# Side-chain substitutions at a nanobody interface with a DUF1330 protein

The surface covered by the nanobody, on a DUF1330 domain-containing protein, centred on a helix in which charged side chains flanked a nonpolar patch of proline and leucine. A loop, a strand and a second helix formed its margins.

Target sequence: MAGYVLHHYNIIDRSRIEELGPRSLPIIEKYGGELIVASPMKTLAGSTSYTNMVMYRFESFEAAVTFYNSEEMIELRKFSSQVIEGFATVVPGHSETESVVKSGYFTR

Starting nanobody (VHH) sequence: QLQLVESGGGLVQAGGSLRLSCTASGSTYGMGWFRQGPGKEREFVAVIGVESGKTYYVDSVKGRFTISRDNAKNTLYLQMNSLKSEDTAVYYCAAGSPSRLNKLYWGKGTRVTVSS

Here is the predicted structure of the unmutated complex.
Amino acid sequence: MAGYVLHHYNIIDRSRIEELGPRSLPIIEKYGGELIVASPMKTLAGSTSYTNMVMYRFESFEAAVTFYNSEEMIELRKFSSQVIEGFATVVPGHSETESVVKSGYFTR
Amino acid sequence: QLQLVESGGGLVQAGGSLRLSCTASGSTYGMGWFRQGPGKEREFVAVIGVESGKTYYVDSVKGRFTISRDNAKNTLYLQMNSLKSEDTAVYYCAAGSPSRLNKLYWGKGTRVTVSS
Repeated sequence: MAGYVLHHYNIIDRSRIEELGPRSLPIIEKYGGELIVASPMKTLAGSTSYTNMVMYRFESFEAAVTFYNSEEMIELRKFSSQVIEGFATVVPGHSETESVVKSGYFTR
Repeated sequence: QLQLVESGGGLVQAGGSLRLSCTASGSTYGMGWFRQGPGKEREFVAVIGVESGKTYYVDSVKGRFTISRDNAKNTLYLQMNSLKSEDTAVYYCAAGSPSRLNKLYWGKGTRVTVSS
């Protein structure tokens, strides 16, 4: 079952945003992840103060958590917290062969 | 497809200096240097913002290494001074492309050996 890291954020220092890709992509790849979305958001309903999001796909929920809590990512966040601000969540995914029941959708 | 070609590696004595170069075949968003020492994982060394010119270094090289870019030549540099044996590694140039945000492009690497 895939795992997804979703990071919703604002850019607080645009002069340093160019550094994040080259620094983060090798870590994502090391932990078996793939950057699948990195874009400004368009709000369709509700409200949010965040204007941007990224989404990384991992082979499992556990791989996504391991990536986020890795020493490399802890060290990178010392820098990135000066460049972007927001929040990150991890969500379990499902495949064609796995139901939404296994993802925990109905257990809340 | 963005291509990156490094040069300038070699054998140098501890305390010496080397300058690495990396020429990019097209537009880049950000550029950096990474290295992989013997028996070690590849690690981040330095990055430069192509538009901003702002730089960031791993702590172990601060004050000794300088990353820079010649925009007219589309060339990234790493000036390495006060070299130590622990700086022995294959050095890789890396760049993001504005045409493929989910991909980092890599050079083949250039070997630096620091002898005592």

All structures and binding outcomes were in silico predictions from a model of the interface, not measurements. Residues were numbered sequentially along each chain, without an antibody numbering scheme. A script made each candidate by substitution in the parent sequence, the best design up to that point, with which it was then compared.

## 1. Leu104 to Val

Binder Leu104, which rested against target Pro22, Leu25 and Pro26, was changed to Val. Per the model, this probably lowered affinity greatly. The candidate could not be placed reliably on the target and was discarded. In the starting arrangement, leucine's extra reach may have been needed to engage the nonpolar patch.

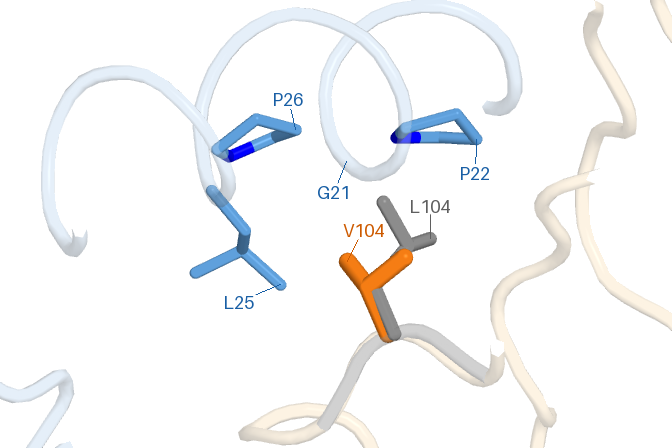
Leu104 to Val, with the old side chain in gray, the new one in orange, and target Gly21, Pro22, Leu25 and Pro26 in blue. Dashes in these pictures mark polar contacts in a single prediction; the text counts only contacts that most of the models share.

## 2. Asn102 to Ile and Lys103 to Arg

Binder Asn102, in contact with target Leu35, became Ile, and binder Lys103, which only grazed target Leu25, became Arg. According to the prediction, this candidate bound far worse than the parent sequence. No dependable binding geometry emerged, and the effects of the two substitutions could not be separated.

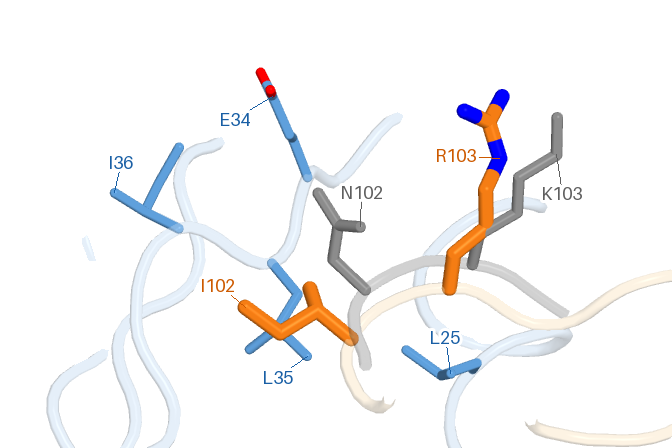
Asn102 to Ile and Lys103 to Arg, with target Leu25, Glu34, Leu35 and Ile36.

## 3. Val50 to Ile

The binder was modified by Val50 to Ile, where its backbone formed a hydrogen bond to target Glu18, and its predicted affinity fell sharply. The complex was too uncertain to interpret. Since isoleucine offers the same backbone groups, the original contact did not explain the loss.

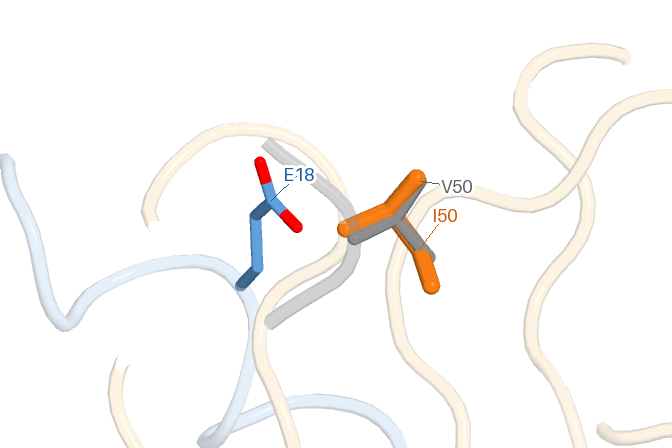
Val50 to Ile, with target Glu18.

## 4. Tyr56 to Leu and Leu104 to Phe

Binder Tyr56, lying against target Arg23, became Leu, while binder Leu104, on target Pro22, Leu25 and Pro26, became Phe. On this prediction, the pair would have made binding much weaker. The model found no convincing placement, perhaps because two separate contacts had changed shape at once.

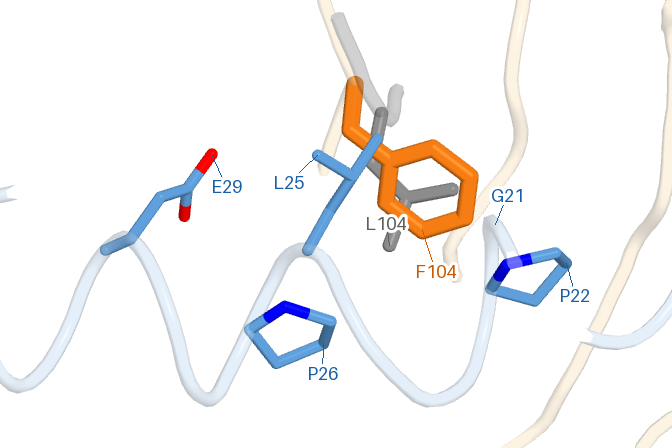
Leu104 to Phe, with target Gly21, Pro22, Leu25, Pro26 and Glu29.

## 5. Gly49 to Tyr and Leu104 to Val

Binder Gly49, in marginal contact with target Glu18 and Glu19, became Tyr, and binder Leu104, on the nonpolar patch, became Val. The model indicated a probable large loss of affinity and gave no trustworthy contacts. Val104 alone had already caused such a loss, so the result said little about Tyr49.

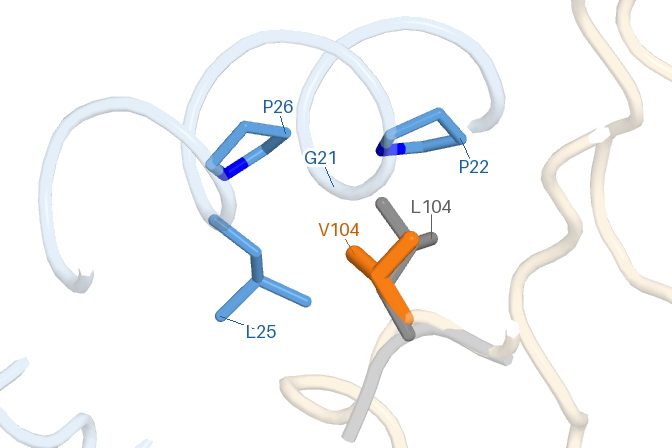
Leu104 to Val, overlaid on the earlier design's pose, with target Gly21, Pro22, Leu25 and Pro26.

## 6. Ser52 to Gly

Gly replaced binder Ser52, which had hydrogen-bonded to the backbone of target Ser15 and, through its own backbone, to target Glu18. The candidate was predicted to bind much worse than the parent sequence, and its position was unresolved. Removing the hydroxyl and adding flexibility may have loosened this binder loop.

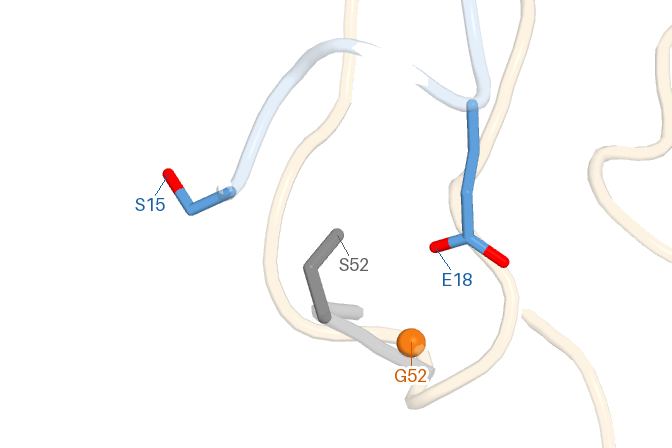
Ser52 to Gly, overlaid on the earlier design's pose, with target Ser15 and Glu18.

## 7. Gly30 to Trp and Gly49 to Tyr

Binder Gly30 only brushed target Glu18 and Pro22, as binder Gly49 did target Glu18 and Glu19. With these glycines changed to Trp and Tyr respectively, predicted affinity rose, and both substitutions entered the parent sequence.

Both rings met target Pro22, and Tyr49 also lay against target Glu18 and hydrogen-bonded to its backbone. The binder shifted: its Lys54 gained a salt bridge to that glutamate, and its Tyr56 gained a hydrogen bond and packing there. In exchange, binder Val47 left target Glu19 and Arg23, and binder Val50 lost its backbone hydrogen bond. The rings plausibly filled space left empty by the glycines, and aromatic faces pair well with proline, although neither substitution could be credited alone.

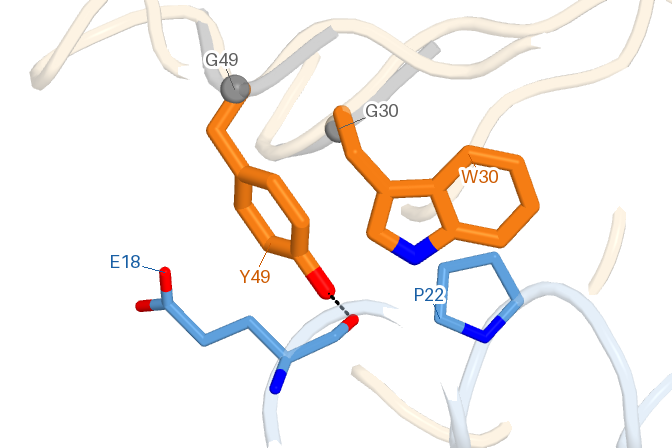
Gly49 to Tyr and Gly30 to Trp, with the old binder overlaid on the new pose beside target Glu18 and Pro22.

## 8. Tyr49 to Ile and Leu104 to Tyr

Binder Tyr49, which engaged target Glu18 and Pro22, became Ile, and binder Leu104, now on target Leu25 and Pro26, became Tyr. As computed, the pair would have made binding far weaker.

Ile49 retained only packing with target Glu18, and Tyr104 only with target Leu25. The binder moved, losing the links from its Lys54 and Tyr56 to target Glu18, while its Phe34, Glu41 and Trp106 gained packing with target Pro22, Lys30 and Leu25 respectively. These gains apparently could not offset the disrupted polar network.

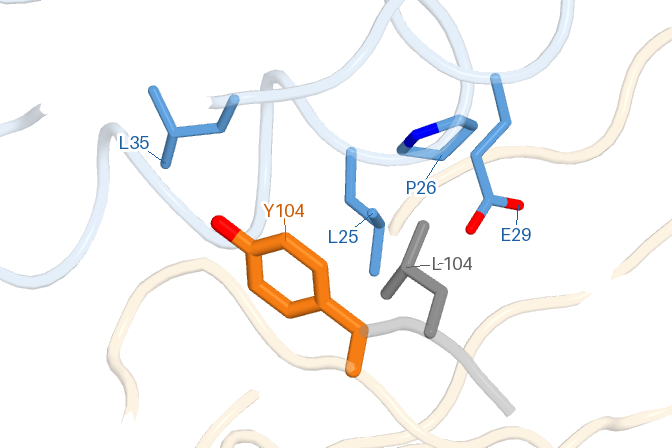
Leu104 to Tyr, with target Leu25, Pro26, Glu29 and Leu35.

## 9. Tyr49 to Lys

Binder Tyr49, spanning target Glu18 and Pro22, was changed to Lys alone. Per the model, affinity probably dropped steeply. Lys49 touched target Glu18 without forming a salt bridge, and the backbone hydrogen bond, the proline contact and the salt bridge from binder Lys54 all disappeared. The position therefore seemed to favor tyrosine's ring and hydroxyl over a complementary charge.

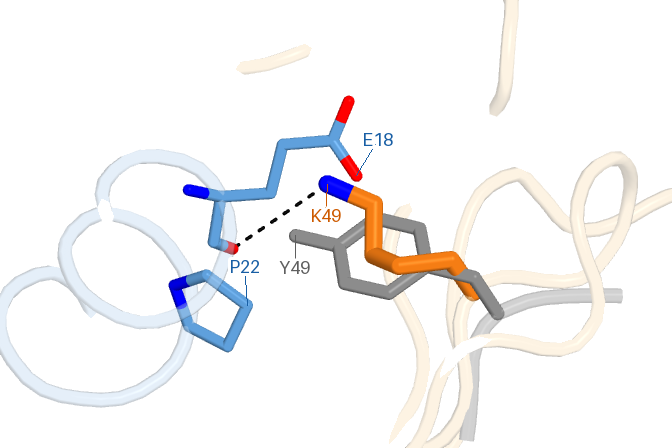
Tyr49 to Lys, with target Glu18 and Pro22.

## 10. Trp30 to His and Leu104 to Asp

Binder Trp30, which covered target Pro22, became His, and binder Leu104, against target Leu25 and Pro26, became Asp. According to the prediction, the candidate bound far worse than the parent sequence, with no well-defined complex. A charge on the nonpolar patch was a plausible cause, though the smaller ring could also have contributed.

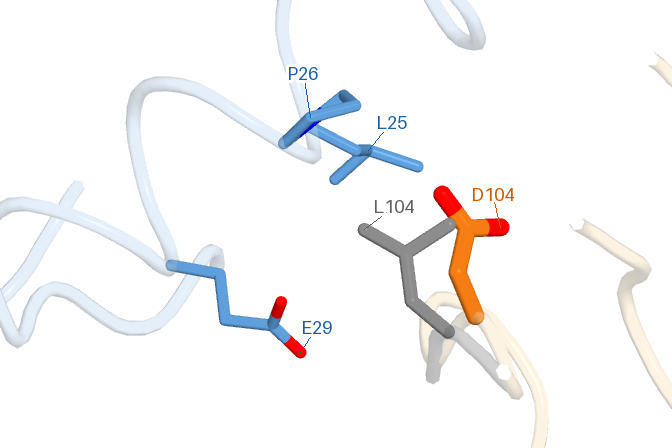
Leu104 to Asp, overlaid on the earlier design's pose, with target Leu25, Pro26 and Glu29.

## 11. Leu104 to Val

The binder, now carrying Trp30 and Tyr49, was modified by Leu104 to Val at its contact with target Leu25 and Pro26. Its predicted affinity held roughly steady, and the parent sequence kept Leu. Val104 preserved both contacts and also touched target Glu29. The contrast with candidate 1 suggested that the added rings, or the accompanying shift, had reduced the dependence on leucine's length.

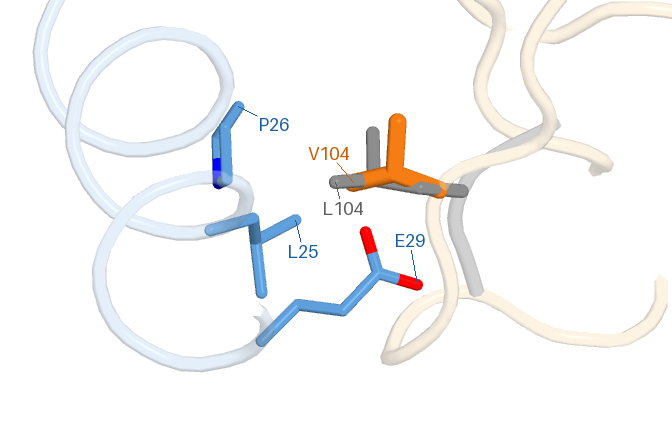
Leu104 to Val, with target Leu25, Pro26 and Glu29.

## 12. Leu101 to Ile

Binder Leu101, which scarcely reached target Leu25, became Ile. On this prediction, the substitution would have made binding stronger, and it was carried forward. Ile101 settled against target Leu35 on the strand. Because the two side chains are isomers, the benefit probably came from shape, with the altered branching bringing nonpolar surfaces together.

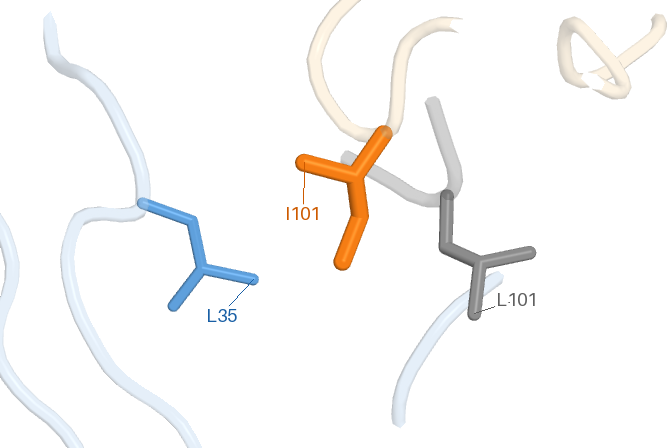
Leu101 to Ile, with target Leu35.

## 13. Asn102 to His and Leu104 to Phe

His replaced binder Asn102, which now touched target Glu34 and Leu35 and hydrogen-bonded to the latter's backbone. Phe replaced binder Leu104, which met target Leu25, Pro26 and Glu29. Per the model, the pair probably lowered affinity greatly. His102 kept only the packing with target Leu35, whereas Phe104 kept all of leucine's partners. The lost hydrogen bond was a likely factor, but a cost from phenylalanine's bulk could not be excluded.

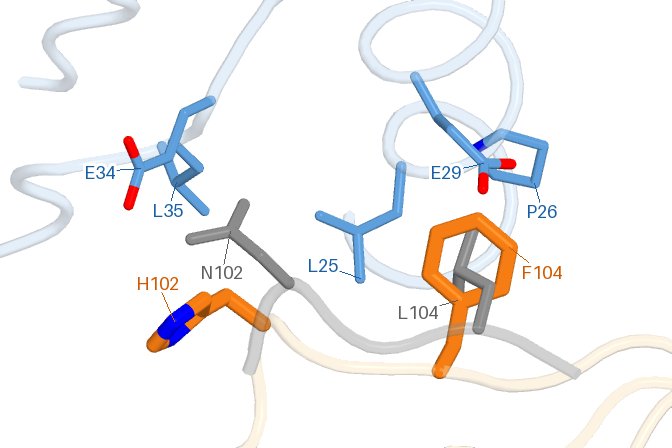
Leu104 to Phe and Asn102 to His, with target Leu25, Pro26, Glu29, Glu34 and Leu35.

## 14. Asn102 to Met

Binder Asn102, with the same links to target Glu34 and Leu35, was changed to Met alone. The candidate was predicted to bind worse than the parent sequence. Met102 still lay against target Leu35 but lost the hydrogen bond and the contact with target Glu34. Nonpolar contact alone seemed a poor replacement for a small amide able to pair with the strand's backbone.

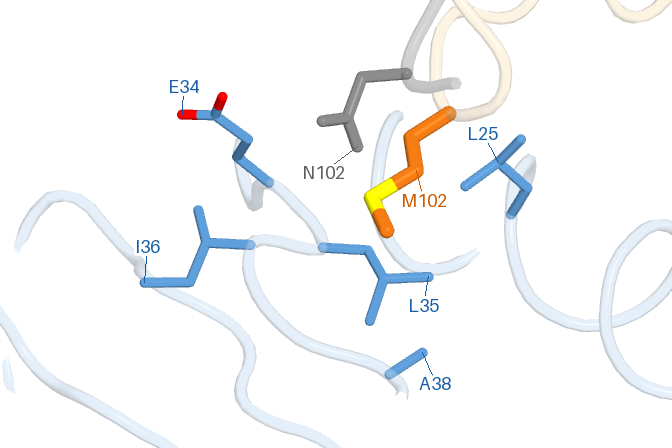
Asn102 to Met, with target Leu25, Glu34, Leu35, Ile36 and Ala38.

## 15. Val47 to Tyr

The binder was altered by Val47 to Tyr at a contact with target Pro22, and its computed affinity fell steeply. No credible bound arrangement remained. With binder Trp30 and Tyr49 already around that proline, there may have been no room for another ring.

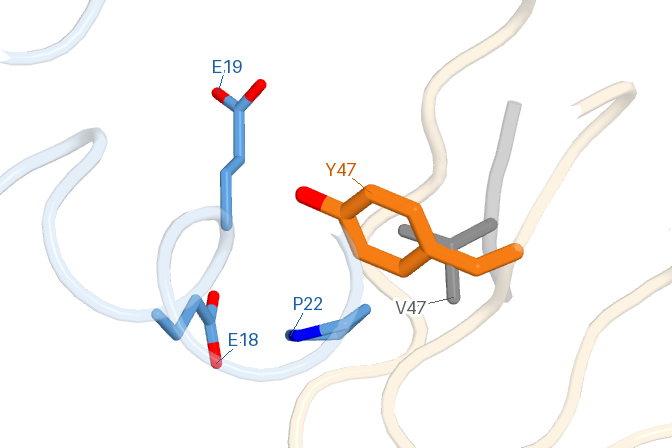
Val47 to Tyr, with target Glu18, Glu19 and Pro22.

## 16. Tyr56 to Phe and Leu104 to Val

Binder Tyr56, which lay against target Glu18 and Glu19 and hydrogen-bonded to the former, became Phe. Binder Leu104, on target Leu25, Pro26 and Glu29, became Val. On this prediction, binding would have been about the same, and the parent sequence was retained. Phe56 kept the packing without the hydrogen bond, and Val104 lost only target Glu29. The hydroxyl of binder Tyr56 thus appeared dispensable here.

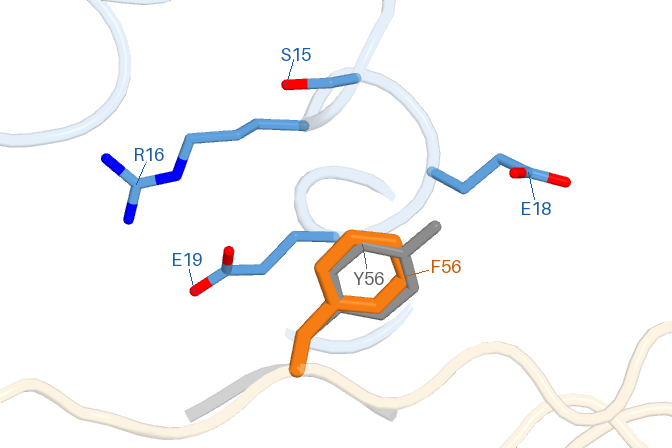
Tyr56 to Phe, with target Ser15, Arg16, Glu18 and Glu19.

## The resulting design and the target's preferences

The best design was candidate 12, which carried Gly30 to Trp, Gly49 to Tyr and Leu101 to Ile. It was predicted to bind far better than the starting nanobody, although its interface was modelled with only moderate confidence.

Final sequence: QLQLVESGGGLVQAGGSLRLSCTASGSTYWMGWFRQGPGKEREFVAVIYVESGKTYYVDSVKGRFTISRDNAKNTLYLQMNSLKSEDTAVYYCAAGSPSRINKLYWGKGTRVTVSS

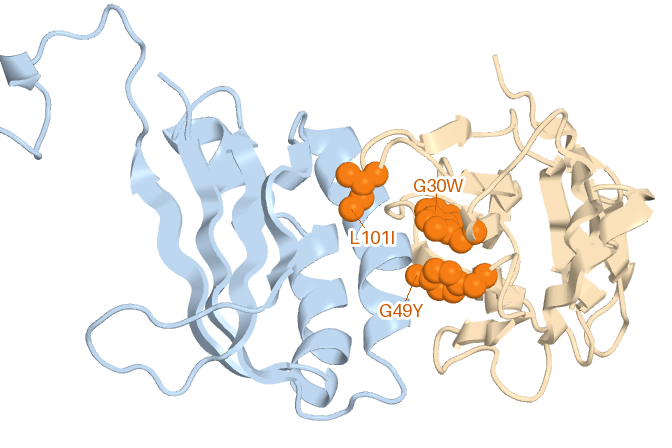
The whole final complex, with the target in pale blue, the binder in pale orange, and the side chains that differ from the start as orange spheres.

Along the helix, the predictions favored aromatic side chains at binder positions 30 and 49, enclosing target Pro22 alongside a compact Val47. Target Glu18 served as the polar anchor, engaged by binder Tyr49, Lys54 and a ring at position 56, where Phe appeared to do as well as Tyr. Target Leu25 and Pro26 suited an aliphatic residue at binder position 104: Leu throughout, or Val once Trp30 and Tyr49 were present. At the strand, the predictions favored binder Ile101 against target Leu35 and binder Asn102 bonded to its backbone. Binder Phe34, Phe44 and Trp106 added packing, and binder Glu41 formed a salt bridge with target Lys30, but these positions were never varied.

The predictions disfavored Tyr at binder position 47, Lys at 49 and Met at 102, as well as Ile50 and Gly52 in the starting design. Every candidate with an aromatic or acidic residue at position 104 also fared poorly, though each carried a second substitution. Overall, the model favored filling gaps beside the target's nonpolar residues while preserving the hydrogen bonds from binder Tyr49 and Asn102 to its backbone.